# Mutating a nanobody against an FCP1 homology domain

An aspartate on one of the target's helices sits within hydrogen-bonding reach of a nanobody's CDR2 loop. The target is an FCP1 homology domain-containing protein from Ignavibacteriota, possibly just one domain of it. No experiment stands behind the structures or binding outcomes here; all are computed predictions.

Target sequence: MGEFKRDFKMKVKILFLDIDGVLNSKLYYKYIYKPENGWSRFDPYCVVLIKRLIEEFSLRIVITSTWRNGIVDRLMRELEENDLVYHLHKDWHTPIIRPANRGIEIKLWLDDHPEATEFLIIDDNENLLEYQMNRFVKTNNYAGMAQEHYNQARNILLSEKEYLMLPNLVIEQ

Starting nanobody: EVQLVESGGGLVQAGGSLRLSCVASGITLSKPTNAWYRQPPGNERDWVATISRRTSASADSVKGRFTVSRDNAKNTLYLQMNSLEPEDTATYYCWDNYRQIWGQGTLVTVSS

Co-folded model of the target and the binder:
């Protein structure tokens, strides 16, 4: 009875989300961003794609970005202005390692949250652990999150649904 | 006032062991992510090991030789350093991730 109850913990799907090179870009800052017009530092095109993923797959955001270190107030304002703040996990950022070691930061977070049984990583850098590479969508810092990255993310998440079901049924002997 | 105080550093021969301690004072650390960093002479601070609620991780250069641990009742972070090498010579710093504060450091010198 007690062991069975432990197995019914609420499962959660995590989006490990970078900011620079994902929600913003060199292109956006150079040619589009107009702070005098009150525009967000986040590119609305990139934001729309991220929001579609979040809504379609019921994702919770965990921030991996350097914005989580030293500019948290600005990060929270930008997330709120773009309707992303309400999708944050309560433990909303990975631990900080200096210099940044994104793969180990994510591993530490996942190991602390066994209820996170599915995850996706969106980042413009690939300093990740081997087992994370199959769940990774690599953007670039010139244009950020684009339609092609959204399509890659969906394909991973659709495949993860089937993979997740398989581990629940597979008993290694 | 919150302070992190490292101790346990010193001079040791290559192949030897040391145990560093970091005592937090001023408040109780209930759910800390804490880390050890080191600064070799004339170099930047390098990450050594991090401990969180349920797990830990270490830099490749110290994996298998250094072990981070924490005693929440004593509000103390530890670094067990085995099989020390001259390249481990550095000032070792305790770091509290949540408050983003450093300790004062403790010098470890490993002679060949």
């Amino acid at each position: 009875m007690g062991e069975f109850k432990r197995d019914f913990k609420m499962k959660v799907k995590i989006l490990f989300l970078d900011i620079d090179g994902v929600l913003n870009s060199k292109l956006y800052y150079k040619y589009i961003y107009k702070p005098e017009n009150g525009w967000s530092r986040f590119d609305p095109y990139c934001v729309v794609l991220i929001k579609r993923l979040i809504e379609e797959f019921s994702l919770r955001i965990v921030i991996t970005s350097t914005w989580r270190n030293g500019i948290v107030d600005r990060l929270m304002r930008e997330l709120e202005e773009n309707d992303l703040v309400y999708h944050l996990h309560k433990d909303w950022h990975t631990p900080i390692i200096r210099p940044a070691n994104r793969g180990i930061e994510i591993k530490l977070w996942l190991d602390d949250h066994p209820e996170a049984t599915e995850f996706l990583i969106i980042d413009d850098n690939e300093n990740l652990l081997e087992y994370q590479m199959n769940r990774f969508v690599k953007t670039n810092n010139y244009a950020g999150m684009a339609q092609e990255h959204y399509n890659q993310a969906r394909n991973i998440l659709l495949s993860e649904k089937e993979y997740l079901m398989l581990p629940n049924l597979v008993i290694e002997q | 006032e919150v302070q992190l105080v490292e101790s346990g550093g010193g001079l040791v021969q290559a192949g030897g062991s040391l145990r560093l301690s970091c005592v937090a004072s001023g408040i109780t650390l209930s759910k800390p992510t804490n880390a050890w960093y080191r600064q070799p002479p004339g170099n930047e601070r390098d990450w050594v090991a991090t401990i969180s609620r349920r797990t830990s991780a270490s830099a490749d250069s110290v994996k298998g030789r250094f072990t981070v641990s924490r005693d929440n009742a004593k509000n103390t972070l530890y670094l067990q350093m085995n099989s020390l090498e001259p390249e481990d010579t550095a000032t070792y710093y305790c770091w509290d991730n949540y408050r983003q504060i450093w300790g004062q450091g403790t010098l470890v010198t490993v002679s060949s």

Numbering runs sequentially along each chain and follows no antibody scheme. The aspartate is D112, and it shares its helix with I104, K107, L108 and D111. Beside them runs a target loop containing P95, I96, I97 and R98. The binder meets the helix with CDR2 and the loop with CDR1 and CDR3, helped by framework residues Y37 and W47.

Each variant makes one binder mutation in the incumbent, the best design so far.

## T55→H

Problem: Tell me what T55→H does to predicted affinity for the target.

Solution: Lowers it sharply. In CDR2, T55 rests against the target's L108 and D111 and hydrogen-bonds to D111. With histidine, the binder has no reliable placement, perhaps because the ring is too bulky so close to the helix. The starting design remains the incumbent.

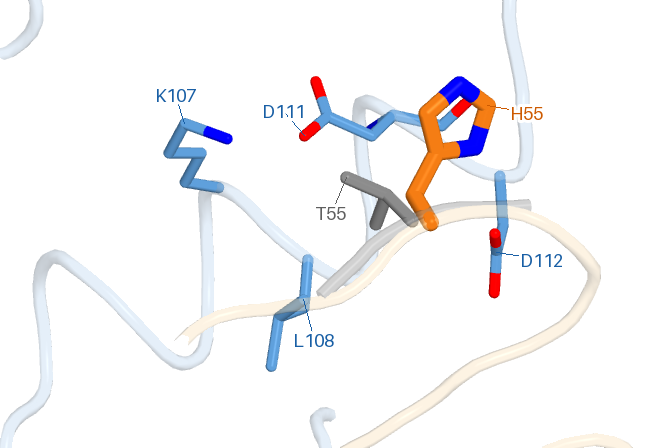
T55→H, with the old side chain in gray, the new one in orange, and target residues K107, L108, D111 and D112 in blue. Throughout, dashed lines are the polar contacts of just the one model drawn; a bond that most other predictions lack is treated as absent in the text.

## N97→Y

Problem: Which direction does predicted affinity move with N97→Y?

Solution: Steeply downward. The CDR3 asparagine hydrogen-bonds to the backbone of the target's I96, whereas the tyrosine variant cannot be positioned with confidence. A large aromatic ring probably cannot reproduce the short amide's fit, and N97 stays.

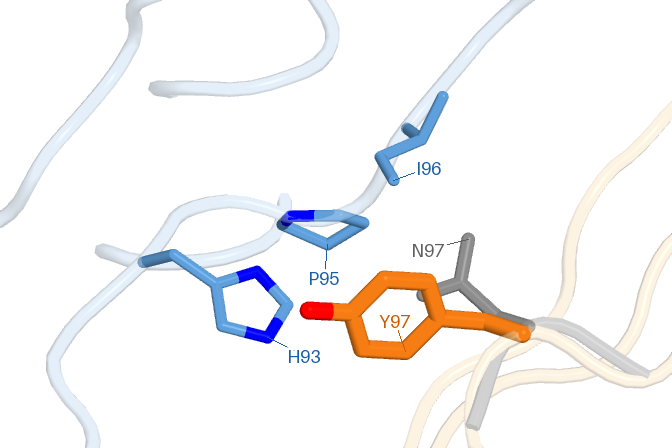
N97→Y, laid onto the earlier design's pose, beside target residues H93, P95 and I96.

## S58→Q

Problem: A basic question, but what does S58→Q do to computed affinity?

Solution: Leaves it more or less alone. Neither side chain at this CDR2 position keeps in contact with the target. Elsewhere, the binder's T33 loses its packing against the target's P95, at no evident cost. The mutation is not carried forward.

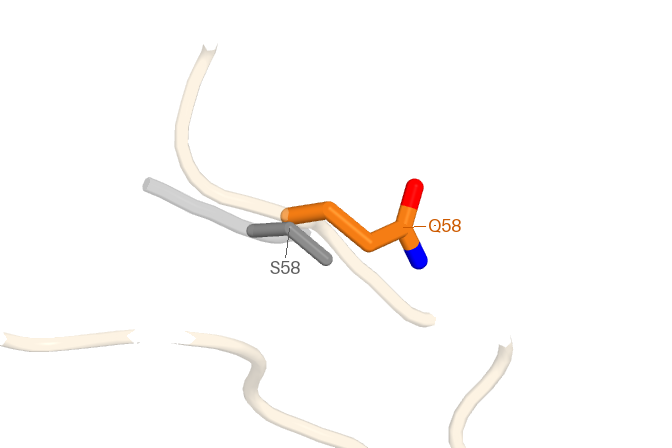
S58→Q, with no target residue close enough to draw.

## T33→R

Problem: Does T33→R strengthen modelled binding?

Solution: No, it is predicted to get much weaker. T33, in CDR1, lies against the target's P95, and arginine leaves the binding geometry uncertain. A compact threonine plausibly suits the nonpolar proline ring better than a long, charged chain does. The incumbent stands.

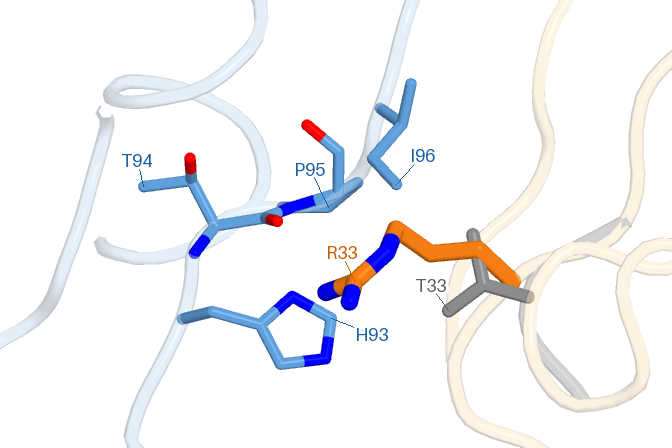
T33→R, overlaid on the earlier design's pose, with target residues H93, T94, P95 and I96.

## S52→G

Problem: Is predicted complex formation favoured or disfavoured by S52→G?

Solution: Strongly disfavoured. This CDR2 serine hydrogen-bonds to the target's D112, a natural pairing of hydroxyl and carboxylate. The glycine variant yields no dependable pose. Losing the hydroxyl is a likely cause, and a looser loop may add to it, so serine is kept.

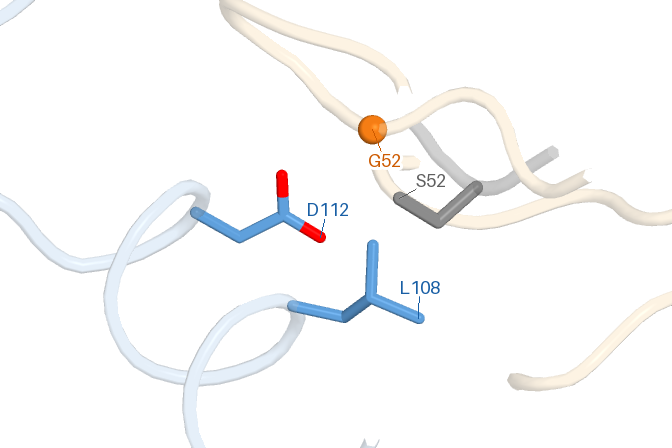
S52→G beside target residues L108 and D112.

## W95→L

Problem: Tell me what W95→L does to expected affinity.

Solution: Raises it. The CDR3 tryptophan lies against the target's R98, while leucine only grazes that arginine. Reduced contact does not itself explain a gain, though a smaller side chain may let its neighbours settle better. This variant becomes the incumbent.

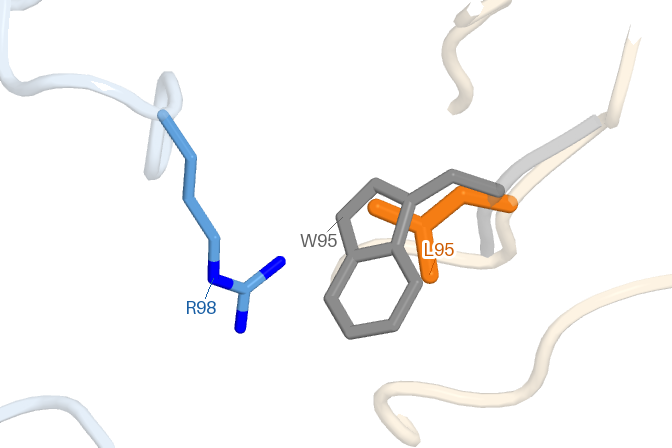
W95→L beside the target's R98.

## Q100→R

Problem: Which way does computed affinity move with Q100→R?

Solution: Downward. Q100 in CDR3, which initially bonded to the target's N69, hydrogen-bonds to the target's R98 in the incumbent. Arginine instead leans on N69 and bonds to its side chain and backbone, but also brings a positive charge near R98. Repulsion and the lost bond probably outweigh the new contacts. Glutamine stays.

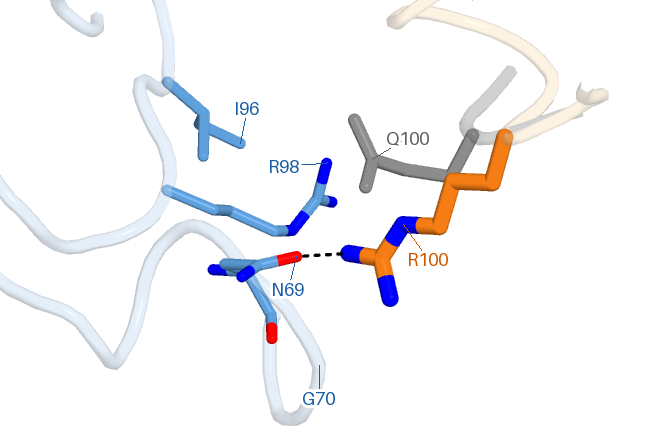
Q100→R with target residues N69, G70, I96 and R98.

## L95→K

Problem: Put simply, what does L95→K do to predicted affinity?

Solution: Reduces it greatly. The binder's L95 just brushes the target's R98, and with lysine no trustworthy arrangement emerges. As in the previous variant, a positive charge near R98 is the suspected fault. Leucine is retained.

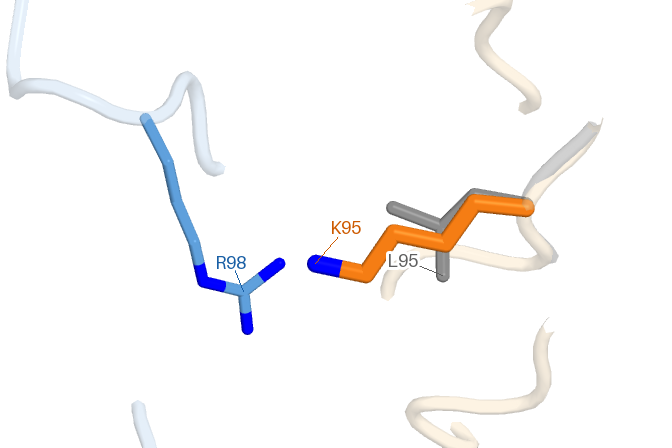
L95→K, placed on the earlier design's pose, near the target's R98.

## T33→I

Problem: Does T33→I strengthen predicted binding?

Solution: No, it weakens it. The incumbent's T33 makes only glancing contact with the target's P95. Isoleucine might seem a good partner for proline, yet the variant's pose is uncertain. The setback is smaller than with arginine, but both results suggest limited room or a need for the hydroxyl. Threonine remains.

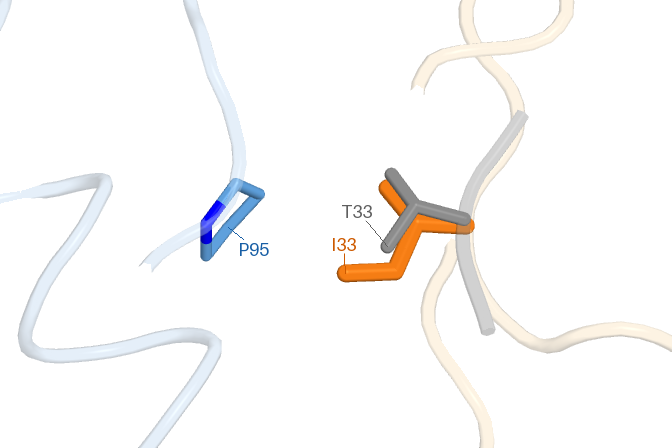
T33→I beside the target's P95.

## T55→S

Problem: Is modelled complex formation favoured or disfavoured by T55→S?

Solution: Strongly favoured. In the incumbent, T55 touches the target's L108 and D111 but lacks its original hydrogen bond. Serine gives up L108, stays against D111 and regains that bond, while the binder's R53 now presses against the target's D112. Dropping a methyl group may let CDR2 sit closer to the helix, which would also fit the result with bulky histidine. The new incumbent carries W95→L and T55→S.

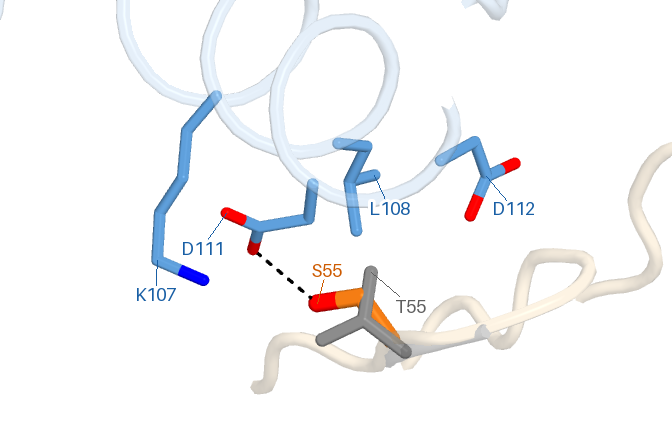
T55→S among target residues K107, L108, D111 and D112.

## R53→T

Problem: Tell me what R53→T does to computed affinity.

Solution: Leaves it essentially unchanged. Threonine at this CDR2 position loses arginine's packing against the target's D112 and its bond to that residue's backbone. The bond from the binder's own backbone to D112 survives, and the binder's S55 gains one to the target's K107. The main chain may therefore matter more here than the side chain. The incumbent keeps R53.

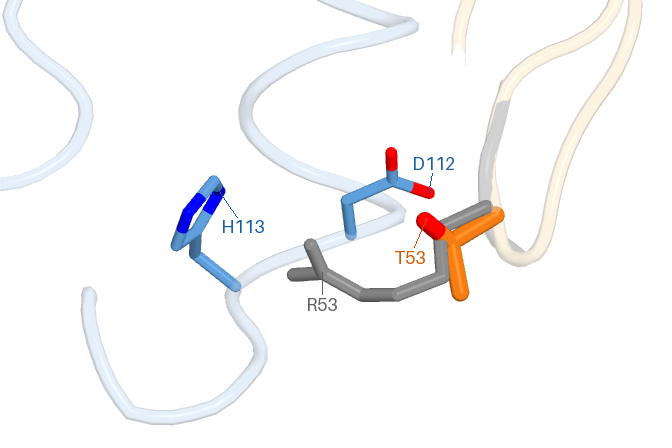
R53→T with target residues D112 and H113.

## N97→I

Problem: Which direction does expected affinity move with N97→I?

Solution: Far downward. The incumbent's N97 both nestles against the target's I96 and hydrogen-bonds to its backbone. Isoleucine is similar in size, but its side chain cannot make that bond, a likely reason why no convincing complex appears. The variant is dropped.

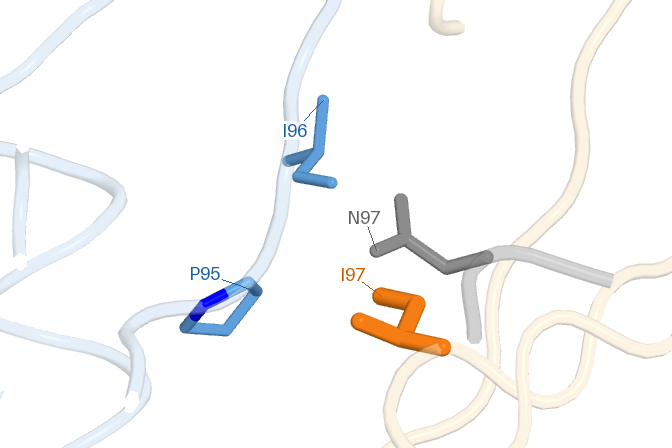
N97→I near target residues P95 and I96.

## S52→D

Problem: Excuse the simple question, but what does S52→D do to predicted affinity?

Solution: Reduces it severely. Aspartate replaces the hydroxyl that bonds to the target's D112 with a negative charge, and the binder's position becomes unclear. The facing carboxylates presumably repel each other. Serine stays.

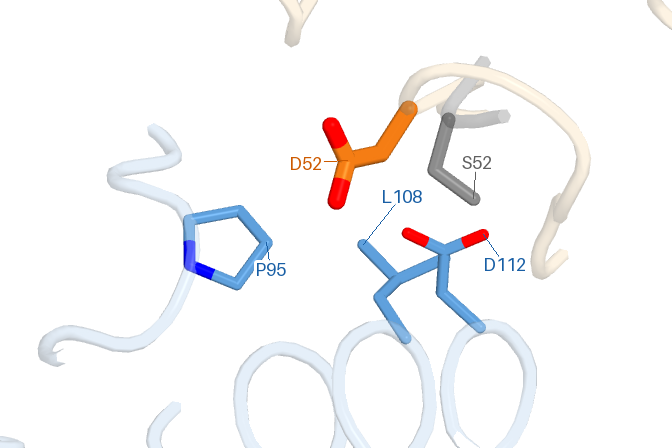
S52→D with target residues P95, L108 and D112.

## S52→P

Problem: Does S52→P strengthen computed binding?

Solution: No, it weakens it greatly. Proline has neither a hydroxyl nor a backbone NH to offer the target's D112, and no reliable pose results. Its ring may also distort CDR2, but the simplest inference is that glycine, aspartate and proline all lack serine's side-chain donor. The incumbent is unchanged.

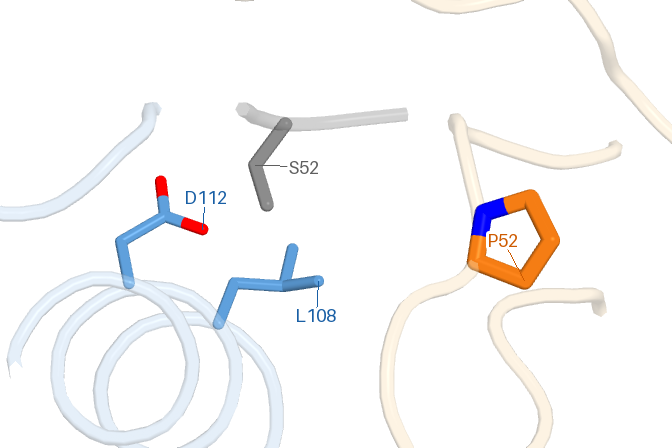
S52→P, superimposed on the earlier design's pose, beside target residues L108 and D112.

## N97→A

Problem: Is predicted complex formation favoured or disfavoured by N97→A?

Solution: Heavily disfavoured. Alanine makes no lasting contact with the target, forfeiting asparagine's packing and backbone bond at the target's I96. Larger, similar-sized and smaller replacements all fare badly, which points to the amide itself. N97 is retained.

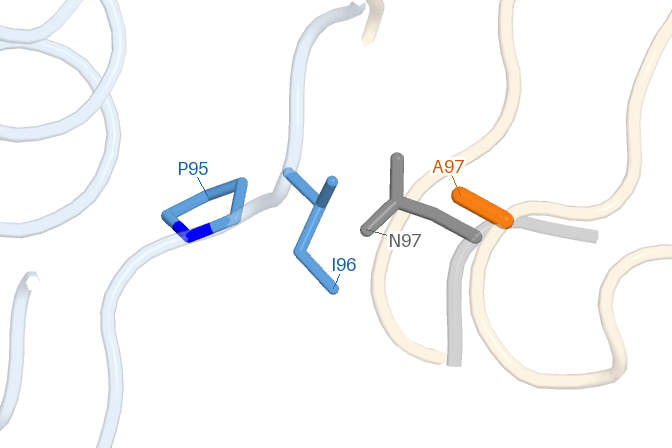
N97→A beside target residues P95 and I96.

## A57→P

Problem: Tell me what A57→P does to modelled affinity.

Solution: Lowers it a great deal. The CDR2 alanine makes a small nonpolar contact with the target's L108, while the proline variant has no well-defined placement. Proline is nonpolar too, so its bulk or its restriction of the backbone is the likelier trouble. Alanine stays.

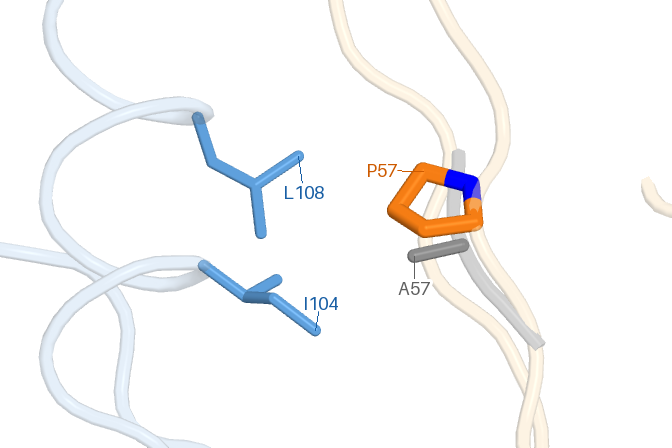
A57→P with target residues I104 and L108.

## P32→A

Problem: Which direction does predicted affinity move with P32→A?

Solution: Upward. Neither residue at this CDR1 position holds a contact with the target, but new ones appear elsewhere. The binder's R53 and S55 hydrogen-bond to the target's H113 and K107 respectively, and the binder's N97 settles against the target's P95. Removing a rigid proline may let the neighbouring loops adjust. The mutation joins the incumbent.

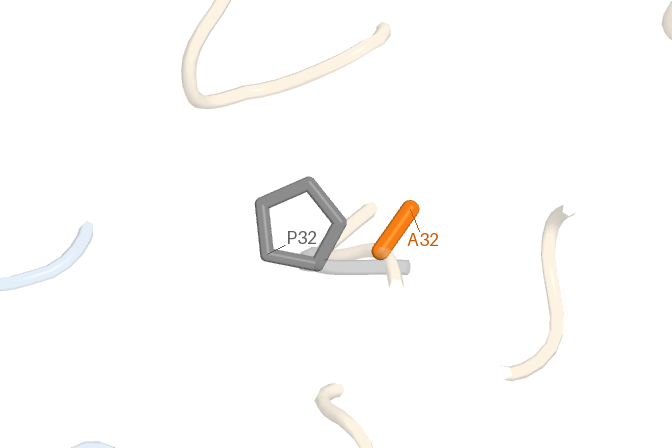
P32→A, with no target residue near enough to show.

## The design with P32→A, T55→S and W95→L

The best design overall carries these three mutations. It is predicted to bind far better than the starting nanobody, and its interface is modelled with confidence.

Final sequence: EVQLVESGGGLVQAGGSLRLSCVASGITLSKATNAWYRQPPGNERDWVATISRRSSASADSVKGRFTVSRDNAKNTLYLQMNSLEPEDTATYYCLDNYRQIWGQGTLVTVSS

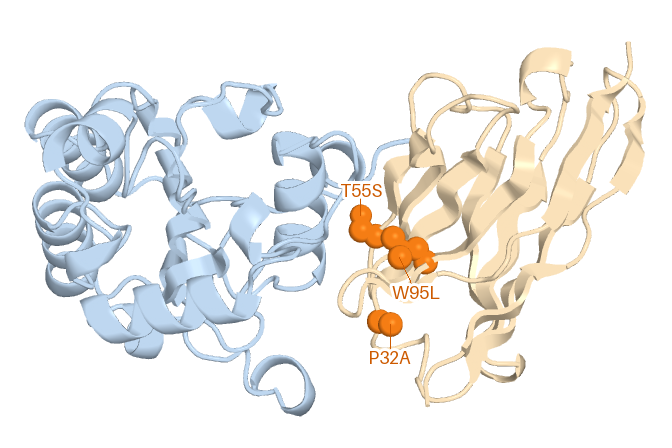
The whole final complex, with the target in pale blue, the binder in pale orange, and the side chains changed by P32→A, T55→S and W95→L as orange spheres.

## What this target wants from a binder

Along the target's helix, the predictions favour small hydroxyl side chains: binder S52 for target D112, and binder S55 for target D111 and K107. The binder's backbone at positions 53 and 54 also bonds to D112, and position 53 accepts either arginine or threonine. Compact binder residues T50 and A57 cover the target's L108.

Along the target's loop, they favour neutral amides, with binder N97 bonding to the backbone of target I96 and binder Q100 to target R98, plus a modest threonine at binder position 33 against target P95. The binder's aromatic residues complete the modelled interface: Y37 against target R98, W47 against target I97 and I104, and Y98 against target H93. No variant tests these aromatics, T50 or R54.

The predictions argue against positive charge near the target's R98, and against negative charge or loss of the hydroxyl at binder position 52. In the binder they also discourage extra bulk at 33 and 55, proline at 57, and giving up the amide at 97. They prefer leucine to tryptophan at 95 and alanine to proline at 32, which suggests that residues making little or no contact can help by letting the rest of the interface fit.